Designing a minibinder against a Bradyrhizobium liaoningense response regulator

The target is a response regulator transcription factor from Bradyrhizobium liaoningense, and the sequence used here may cover just one domain of it.

Target sequence: MAAGRVAICPEISEAIARSRLQDDASVIDTLSPREFEILRMLLDGRSAEEIAAAFNLSPKTVSNYHYAIKSKLGVSSDVELVLFGLRSSLIALVEERKH

Starting binder, 64 residues: PPSPELRAAYRAFRFVERVLNGDRSGYSRAEAEATFAPLMNSDDPDIAELAREIFDRLVEYLAQ

This is the structural model for those sequences.
Amino acid sequence: MAAGRVAICPEISEAIARSRLQDDASVIDTLSPREFEILRMLLDGRSAEEIAAAFNLSPKTVSNYHYAIKSKLGVSSDVELVLFGLRSSLIALVEERKH
Amino acid sequence: PPSPELRAAYRAFRFVERVLNGDRSGYSRAEAEATFAPLMNSDDPDIAELAREIFDRLVEYLAQ
């Protein structure tokens, strides 16, 4: 981490933003590649049947992935799952638009 | 079938996508507040707190 990457009240803002992004990224890194793909489809509002068709899986297998994803991300409901994804996307996209 | 609260979460997700992909000056705090109000008023304190955190960040972004 370079000191020159601080923002907002420069040094403090960069540290806060980096810390929050690292926390979400760290949890997301516990997902397998398949779990991450399924997470993206869940955030798009796709049903278990639609996800199952996309990956040639049974709906039961998709349900197991859905449960595993929520467990790994530490969320207990689909509402929390969507909000988790929203927060992560907002932080990442705001960082990309820093100019 | 998605609950009303889950549908509100997806609306908030789509609203934020529009804000981030478009011109932030075309969106207001009042629009963001109306979008997030059902989630911030949730009977589940974890949902309400998370929604409020996201809303606060979004409002800060809109004000820049």

The site is mostly helical. It centres on a hydrophobic stretch of the target that includes V79, V82, L83, L86, L90, I91 and L93, with L42, L43 and G45 alongside and charges at D78, E80, R87 and R97. The binder meets it with helices 1 and 3, plus F36 from helix 2.

All structures and binding effects here are model predictions, not experimental findings. Each mutant is built on and compared with the best design so far, which I call the template. From here on, target residues are labelled as such, and the rest belong to the binder.

1. E5W+R57K. In the template, E5 on helix 1 rests against target V79, and R57 on helix 3 against target I91. Judged against the template, the pair gives greatly diminished predicted binding. W5 only grazes target V79, while K57 leaves target I91 and just brushes target V94. Both ends of the interface seem to loosen, but that hardly explains so large a drop, and neither mutation can be singled out.

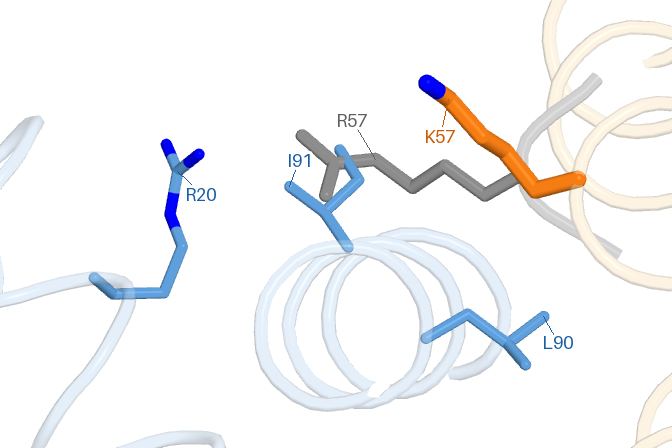
R57K near target R20, L90 and I91, with the old side chain gray, the new one orange and target residues blue, as in all the close-ups. In every panel, a dashed line is a polar contact in that particular model; some don't hold up in repeat predictions, and the text doesn't count them.

2. Y10F+R57W. Y10 hydrogen-bonds to the backbone of target L42 and lies against target L43, G45 and V82, while R57 touches target I91. When predicted binding is examined, the result is rough parity, so the template stays. F10 has no hydroxyl for the hydrogen bond but keeps the ring contacts. W57 reaches target I16, R20 and L90, and E53 gains a salt bridge with target R20. Either the hydrogen bond is worth little or these gains offset it.

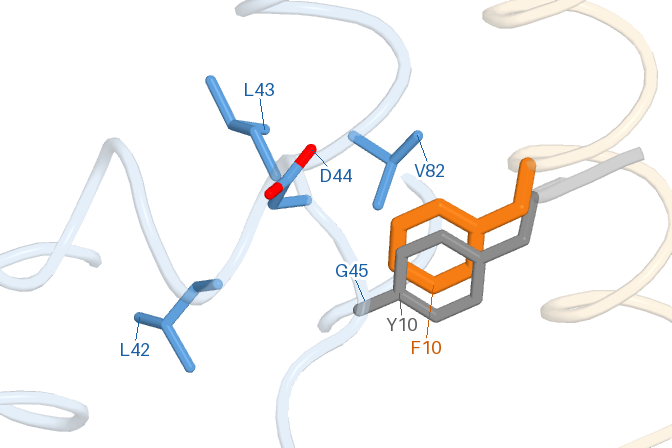
Y10F with target L42, L43, D44, G45 and V82.

3. F13Y+V16A. Both sit on helix 1, F13 against target V82, G85 and L86, and V16 against target L86. Basically, the pair pushes predicted binding upward, and this becomes the template. Y13 keeps target V82 and L86, and A16 still reaches target L86. Elsewhere, A9 picks up target V79 and L58 picks up target L90. The smaller, helix-friendly alanine may let the binder settle more snugly, though the two mutations are not tested apart.

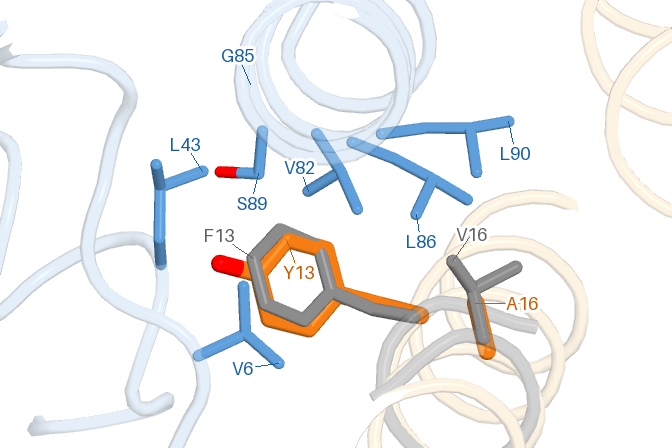
F13Y+V16A among target residues including L43, V82, G85, L86 and L90.

4. A9Y+I54K. A9 sits against target V79 and V82, and I54 on helix 3 against target L83, L86 and R87. Relative to the template, predicted binding deteriorates sharply. The model cannot place this mutant reliably, so there are no new contacts to read. A tyrosine may not fit in an alanine's space, and lysine would bring a positive charge between leucines and next to an arginine. Either could be enough.

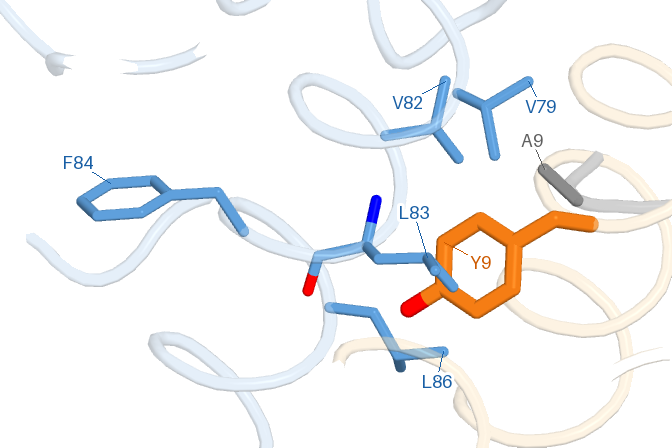
A9Y laid onto the template's pose, with target V79, V82, L83, F84 and L86.

5. Y10F+A12L. Y10 has its hydrogen bond to the target L42 backbone and touches target G45 and V82, while A12 only skims target L86. Against the template, this mutant shows much weaker predicted binding. F10 lies against target L43, G45 and V82, and L12 now presses on target L86. However, E5 and A9 lose target V79, and F36 loses target L86. Since Y10F was tolerated in mutant 2, albeit in another background, I suspect the leucine, which may crowd out existing contacts.

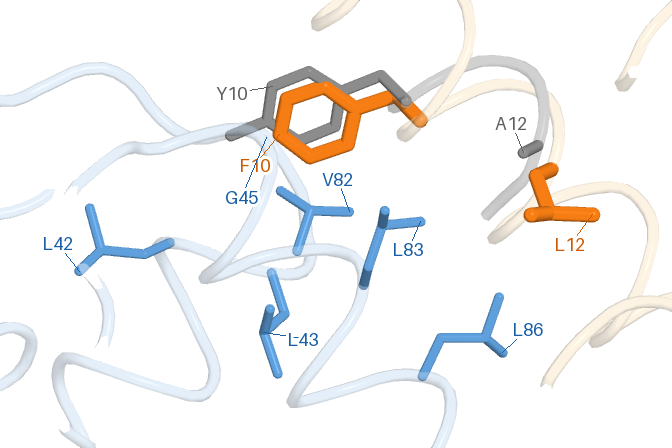
Y10F+A12L with target L42, L43, G45, V82, L83 and L86.

6. E5D+I47V. E5 and I47 both touch target V79, from helices 1 and 3 respectively. In modelled binding, the result is about level with the template, which is kept. Both shorter side chains still reach target V79, although A9 loses it. R14 gains a salt bridge with target D44, and Y61 touches target V94. These conservative swaps preserve charge and hydrophobic character, which is probably why they matter so little.

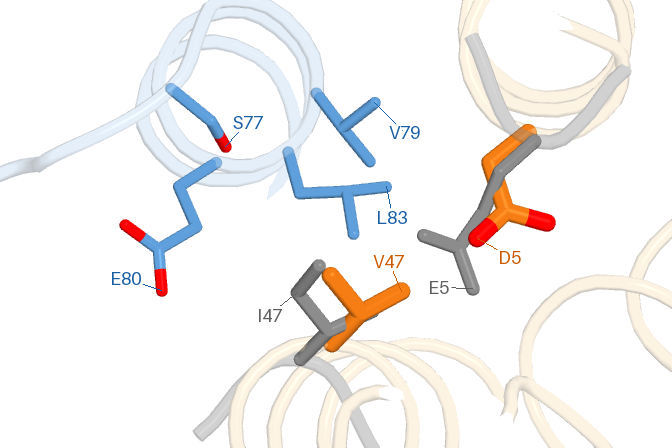
I47V and E5D with target S77, V79, E80 and L83.

7. E17L+Y61H. E17 on helix 1 has no lasting target contact, whereas Y61, late in helix 3, lies against target R97 and hydrogen-bonds to it. Basically, this moves predicted binding nowhere, and the template stands. L17 stays clear of the target, and H61 only brushes target R97. Y10 gains target L43 and Y13 gains target G85, while A9 loses target V79 and L58 loses target L90. The hydrogen bond at the rim looks dispensable.

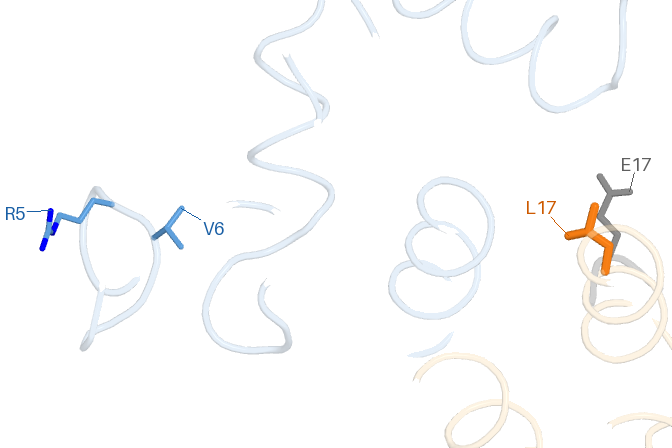
E17L with target R5 and V6.

8. E5S+I54M. E5 touches target V79, and I54 sits against target L83, L86 and R87. Compared with the template, predicted binding falls steeply. S5 scarcely reaches target V79, and M54 trades target L83 for L90. L50 also loses target R87, and R57 loses target L90. Flexible methionine may fill this central spot less well than branched isoleucine and so disturb helix 3, but the serine could contribute too.

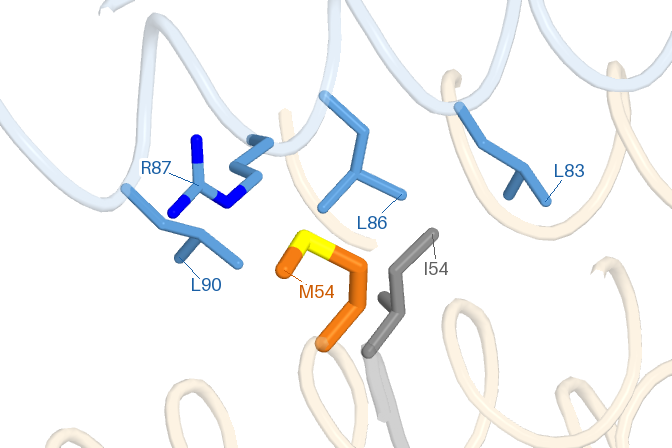
I54M with target L83, L86, R87 and L90.

9. F36D+I47M. F36 reaches from helix 2 to target L86, and I47 touches target V79. Judged against the template, the pair gives far poorer predicted binding. No dependable bound arrangement emerges. Aspartate puts a charge where a ring met a leucine, which could harm both the interface and the binder's own core. That is my likelier explanation, though I47M is not cleared.

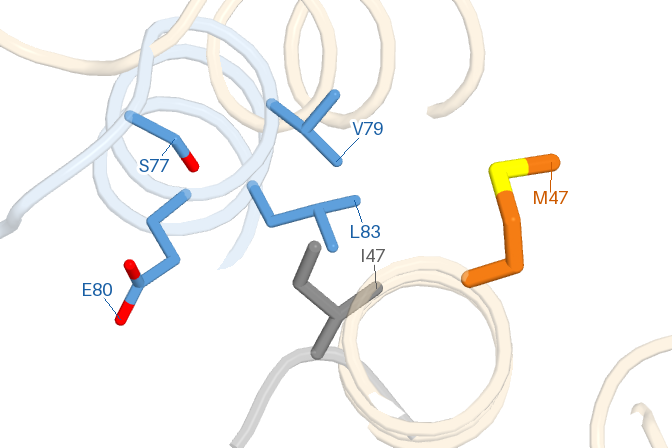
I47M laid onto the template's pose, with target S77, V79, E80 and L83.

10. E5K+A9K. These are a turn apart on helix 1, both touching target V79, with A9 also against target V82. For predicted binding, the result is a heavy loss relative to the template. The model finds no convincing way to seat the binder. Target D78 and E80 might seem to invite lysines, but the immediate partners are valines, and a long charged side chain at 9 probably has no room.

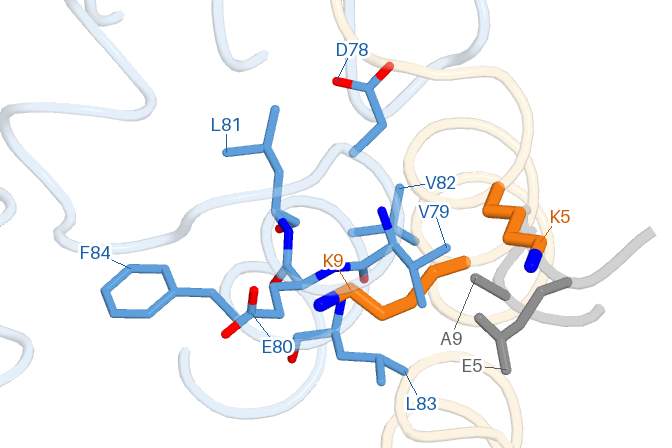
A9K and E5K laid onto the template's pose, with target residues D78 through F84.

11. E17R+L50M. E17 makes no consistent contact, and L50 on helix 3 lies against target L83 and R87. Basically, predicted binding stays put, and so does the template. R17 forms a salt bridge with target D44, and M50 keeps target L83 while swapping target R87 for E80 and F84. Position 50 seems to accept another hydrophobic shape. The salt bridge brings no net gain, perhaps because exposed ion pairs compete with water.

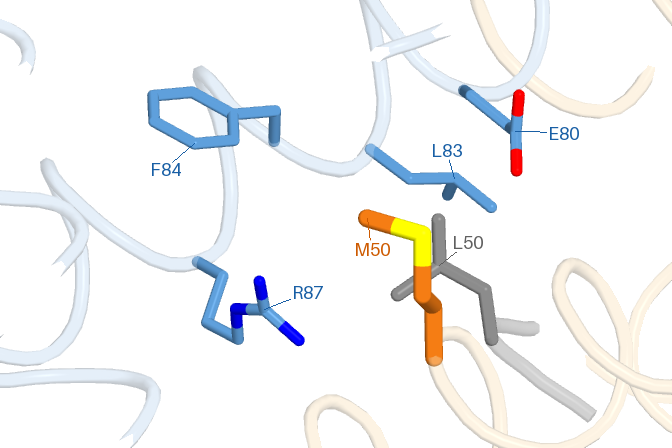
L50M with target E80, L83, F84 and R87.

12. L20M+R24K. L20 on helix 1 touches target L90 and L93, and its backbone hydrogen-bonds to target R97. R24, in a loop, has no regular target contact. Relative to the template, predicted binding improves, and both mutations are carried forward. M20 spans target S89, L90 and L93 without that hydrogen bond, and Y61 now meets target L93. K24 remains off the target. Methionine's reach plausibly suits this leucine patch, but an indirect effect of K24 cannot be excluded.

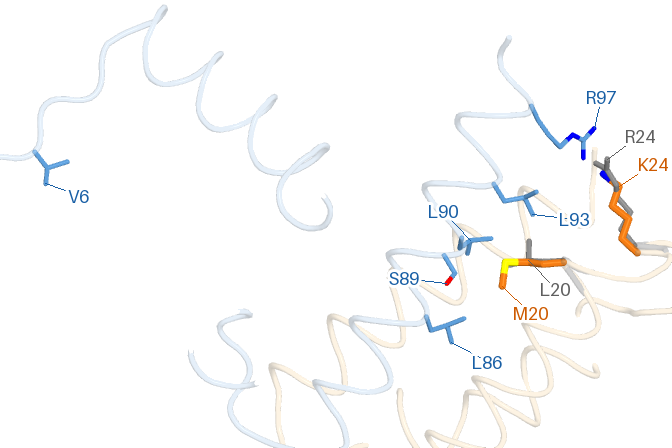
L20M+R24K with target V6, L86, S89, L90, L93 and R97.

13. M20A+Y61K. M20 covers target S89, L90 and L93, and Y61 also touches target L93. Set against the new template, the pair gives diminished predicted binding. A20 keeps only target L93, K61 sits near the like charge of target R97, and A9 loses target V79. Thinner hydrophobic cover and charge repulsion are both reasonable causes, and this mutant cannot separate them.

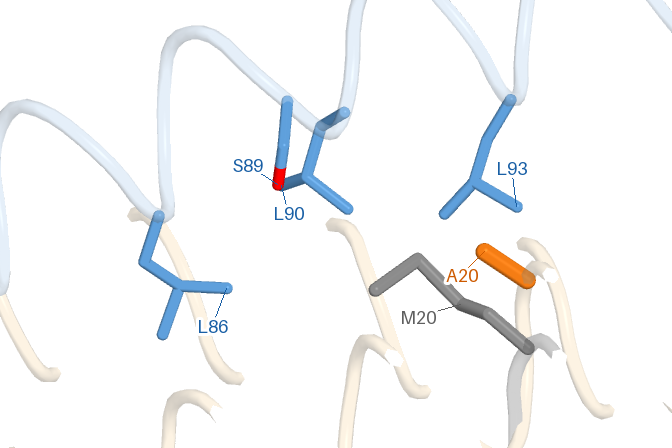
M20A with target L86, S89, L90 and L93.

14. A9M+A51P. A9 sits against target V79 and V82, and A51, within helix 3, lightly touches target L83. On predicted binding, the result is a large loss. The binder shifts, with M9 against target V79, V82 and L83, and P51 out of steady contact. M20 and L50 find new partners, but E5 loses target V79, Y13 loses target V82, and the Y10 hydrogen bond goes. Bulk at 9 may prise helix 1 away, and proline may distort helix 3.

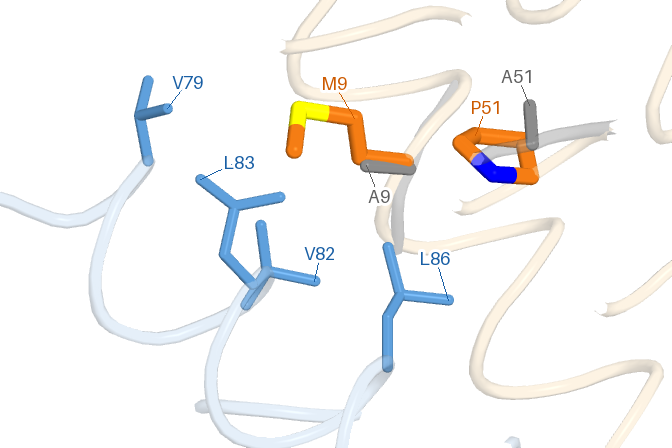
A9M+A51P with target V79, V82, L83 and L86, the template binder laid onto the new pose.

15. Y13L+R57E. Y13 lies against target L43, V82 and L86, and R57 against target L90 and I91. Basically, the pair leaves predicted binding about where it was, and the template is retained. L13 keeps the same partners, E57 holds on to target L90 only, and R14 gains a hydrogen bond to the target L43 backbone. Position 13 apparently needs hydrophobic bulk more than a ring, and 57 can tolerate a charge reversal.

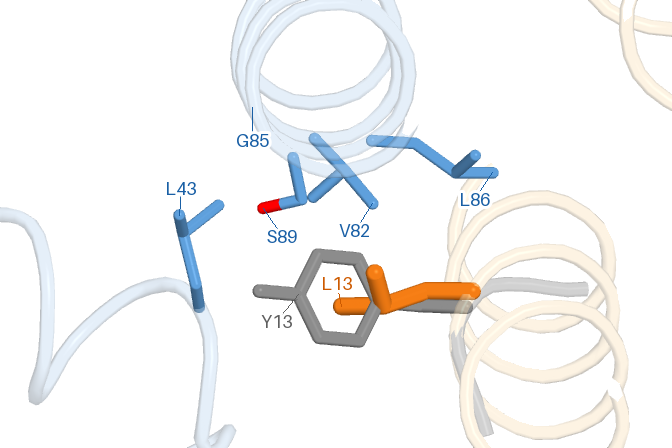
Y13L with target L43, V82, G85, L86 and S89.

16. L58Y+Q64A. L58 on helix 3 touches target L90, while the terminal Q64 has no stable contact. Relative to the template, predicted binding deteriorates badly. The model gives no trustworthy placement. Since Q64 is off the interface, the likelier cause is a tyrosine too large for the space beside target L90.

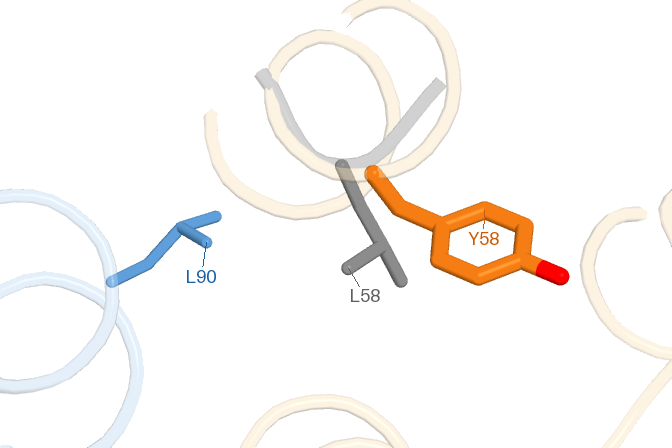
L58Y laid onto the template's pose, with target L90.

17. L39R+E53Y. L39 on helix 2 grazes target V79 and L83, and E53 forms a salt bridge with target R87. Judged against the template, this gives greatly reduced predicted binding. The complex is too uncertain to read contacts from. Tyrosine cannot make the salt bridge, and arginine brings a charge to a hydrophobic spot that may also support the binder's fold. Either or both could be responsible.

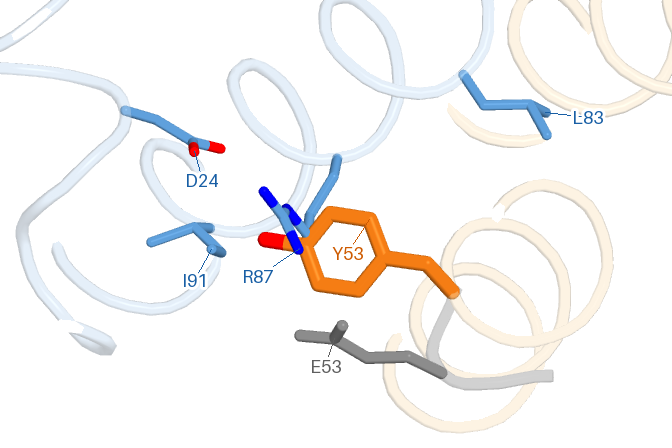
E53Y laid onto the template's pose, with target D24, L83, R87 and I91.

18. E5N+D46G. E5 touches target V79, and D46, early in helix 3, sits near the like charge of target E80. For computed binding, the result is near parity, so the template is unchanged. N5 makes only glancing contact with target V79, and G46 has no steady contact. Removing the apparent repulsion brings no net gain. A looser touch at 5 also seems affordable, which points more toward I54M in mutant 8.

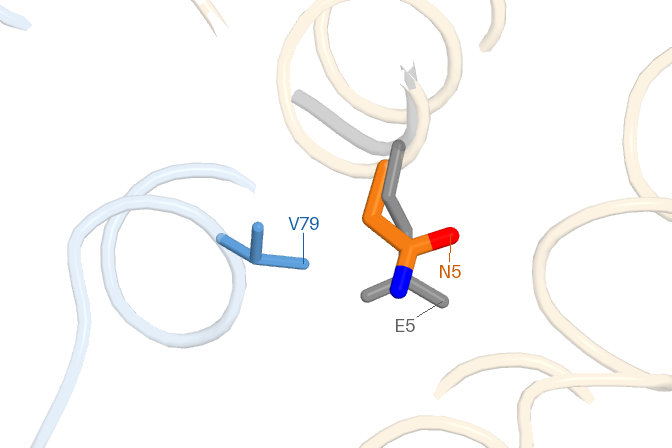
E5N beside target V79, with the template binder laid onto the new pose.

19. F36G+R57Y. F36 touches target L86, and R57 touches target L90 and I91. Basically, the pair pushes predicted binding far downward. The model cannot settle on a bound position. Position 57 accepted tryptophan and glutamate in other pairs, so I suspect F36G, which removes the ring and puts a flexible glycine into helix 2.

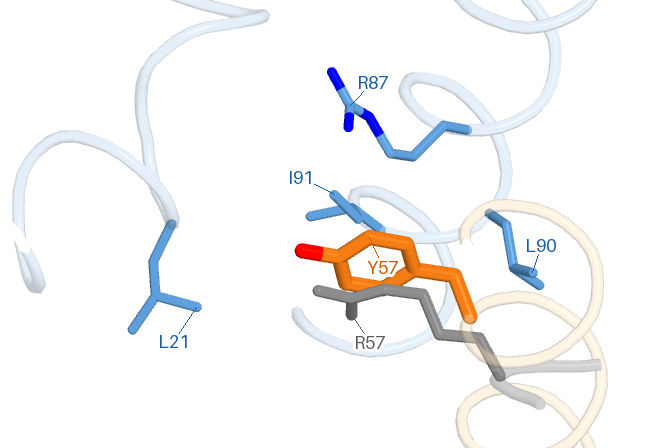
R57Y laid onto the template's pose, with target L21, R87, L90 and I91.

The best design overall is mutant 12, which carries F13Y+V16A+L20M+R24K. It is predicted to bind far better than the start, and its interface is modelled with confidence.

Final binder: PPSPELRAAYRAYRFAERVMNGDKSGYSRAEAEATFAPLMNSDDPDIAELAREIFDRLVEYLAQ

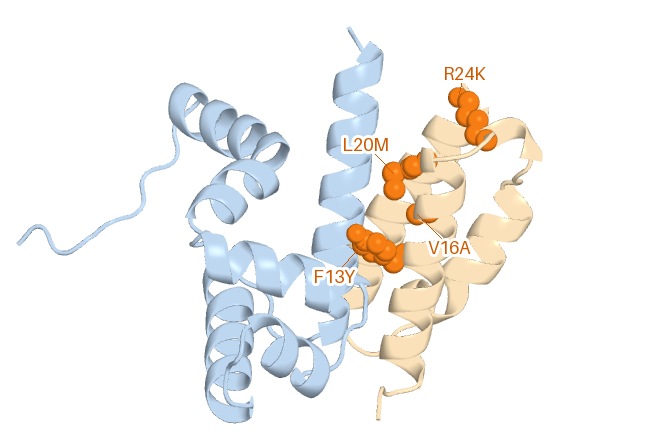
The whole final complex, with the target pale blue, the binder pale orange and the side chains that differ from the start as orange spheres.

So what does this target want? The predictions favor closely fitted hydrophobic cover from target V79 to L93, though paired mutations make every single-position preference an inference. On helix 1, they favor alanine at 9, 12 and 16, an aromatic ring at 10, tyrosine or leucine at 13, and methionine at 20 against target S89, L90 and L93. From the other helices, they favor F36 against target L86, isoleucine or valine at 47, leucine or methionine at 50, I54 in the centre and L58 against target L90. L39 and the salt bridge from E53 to target R87 are best kept.

Positions 17 and 46 look permissive, as do 5 and 57 for some substitutions, and extra salt bridges at the rim bring no clear predicted gain. The predictions argue against bulk at 9, 12 or 58, charges at 9, 36, 39 or 54, loss of the ring at 36, proline within helix 3, and trimming 20 while placing a positive charge near target R97.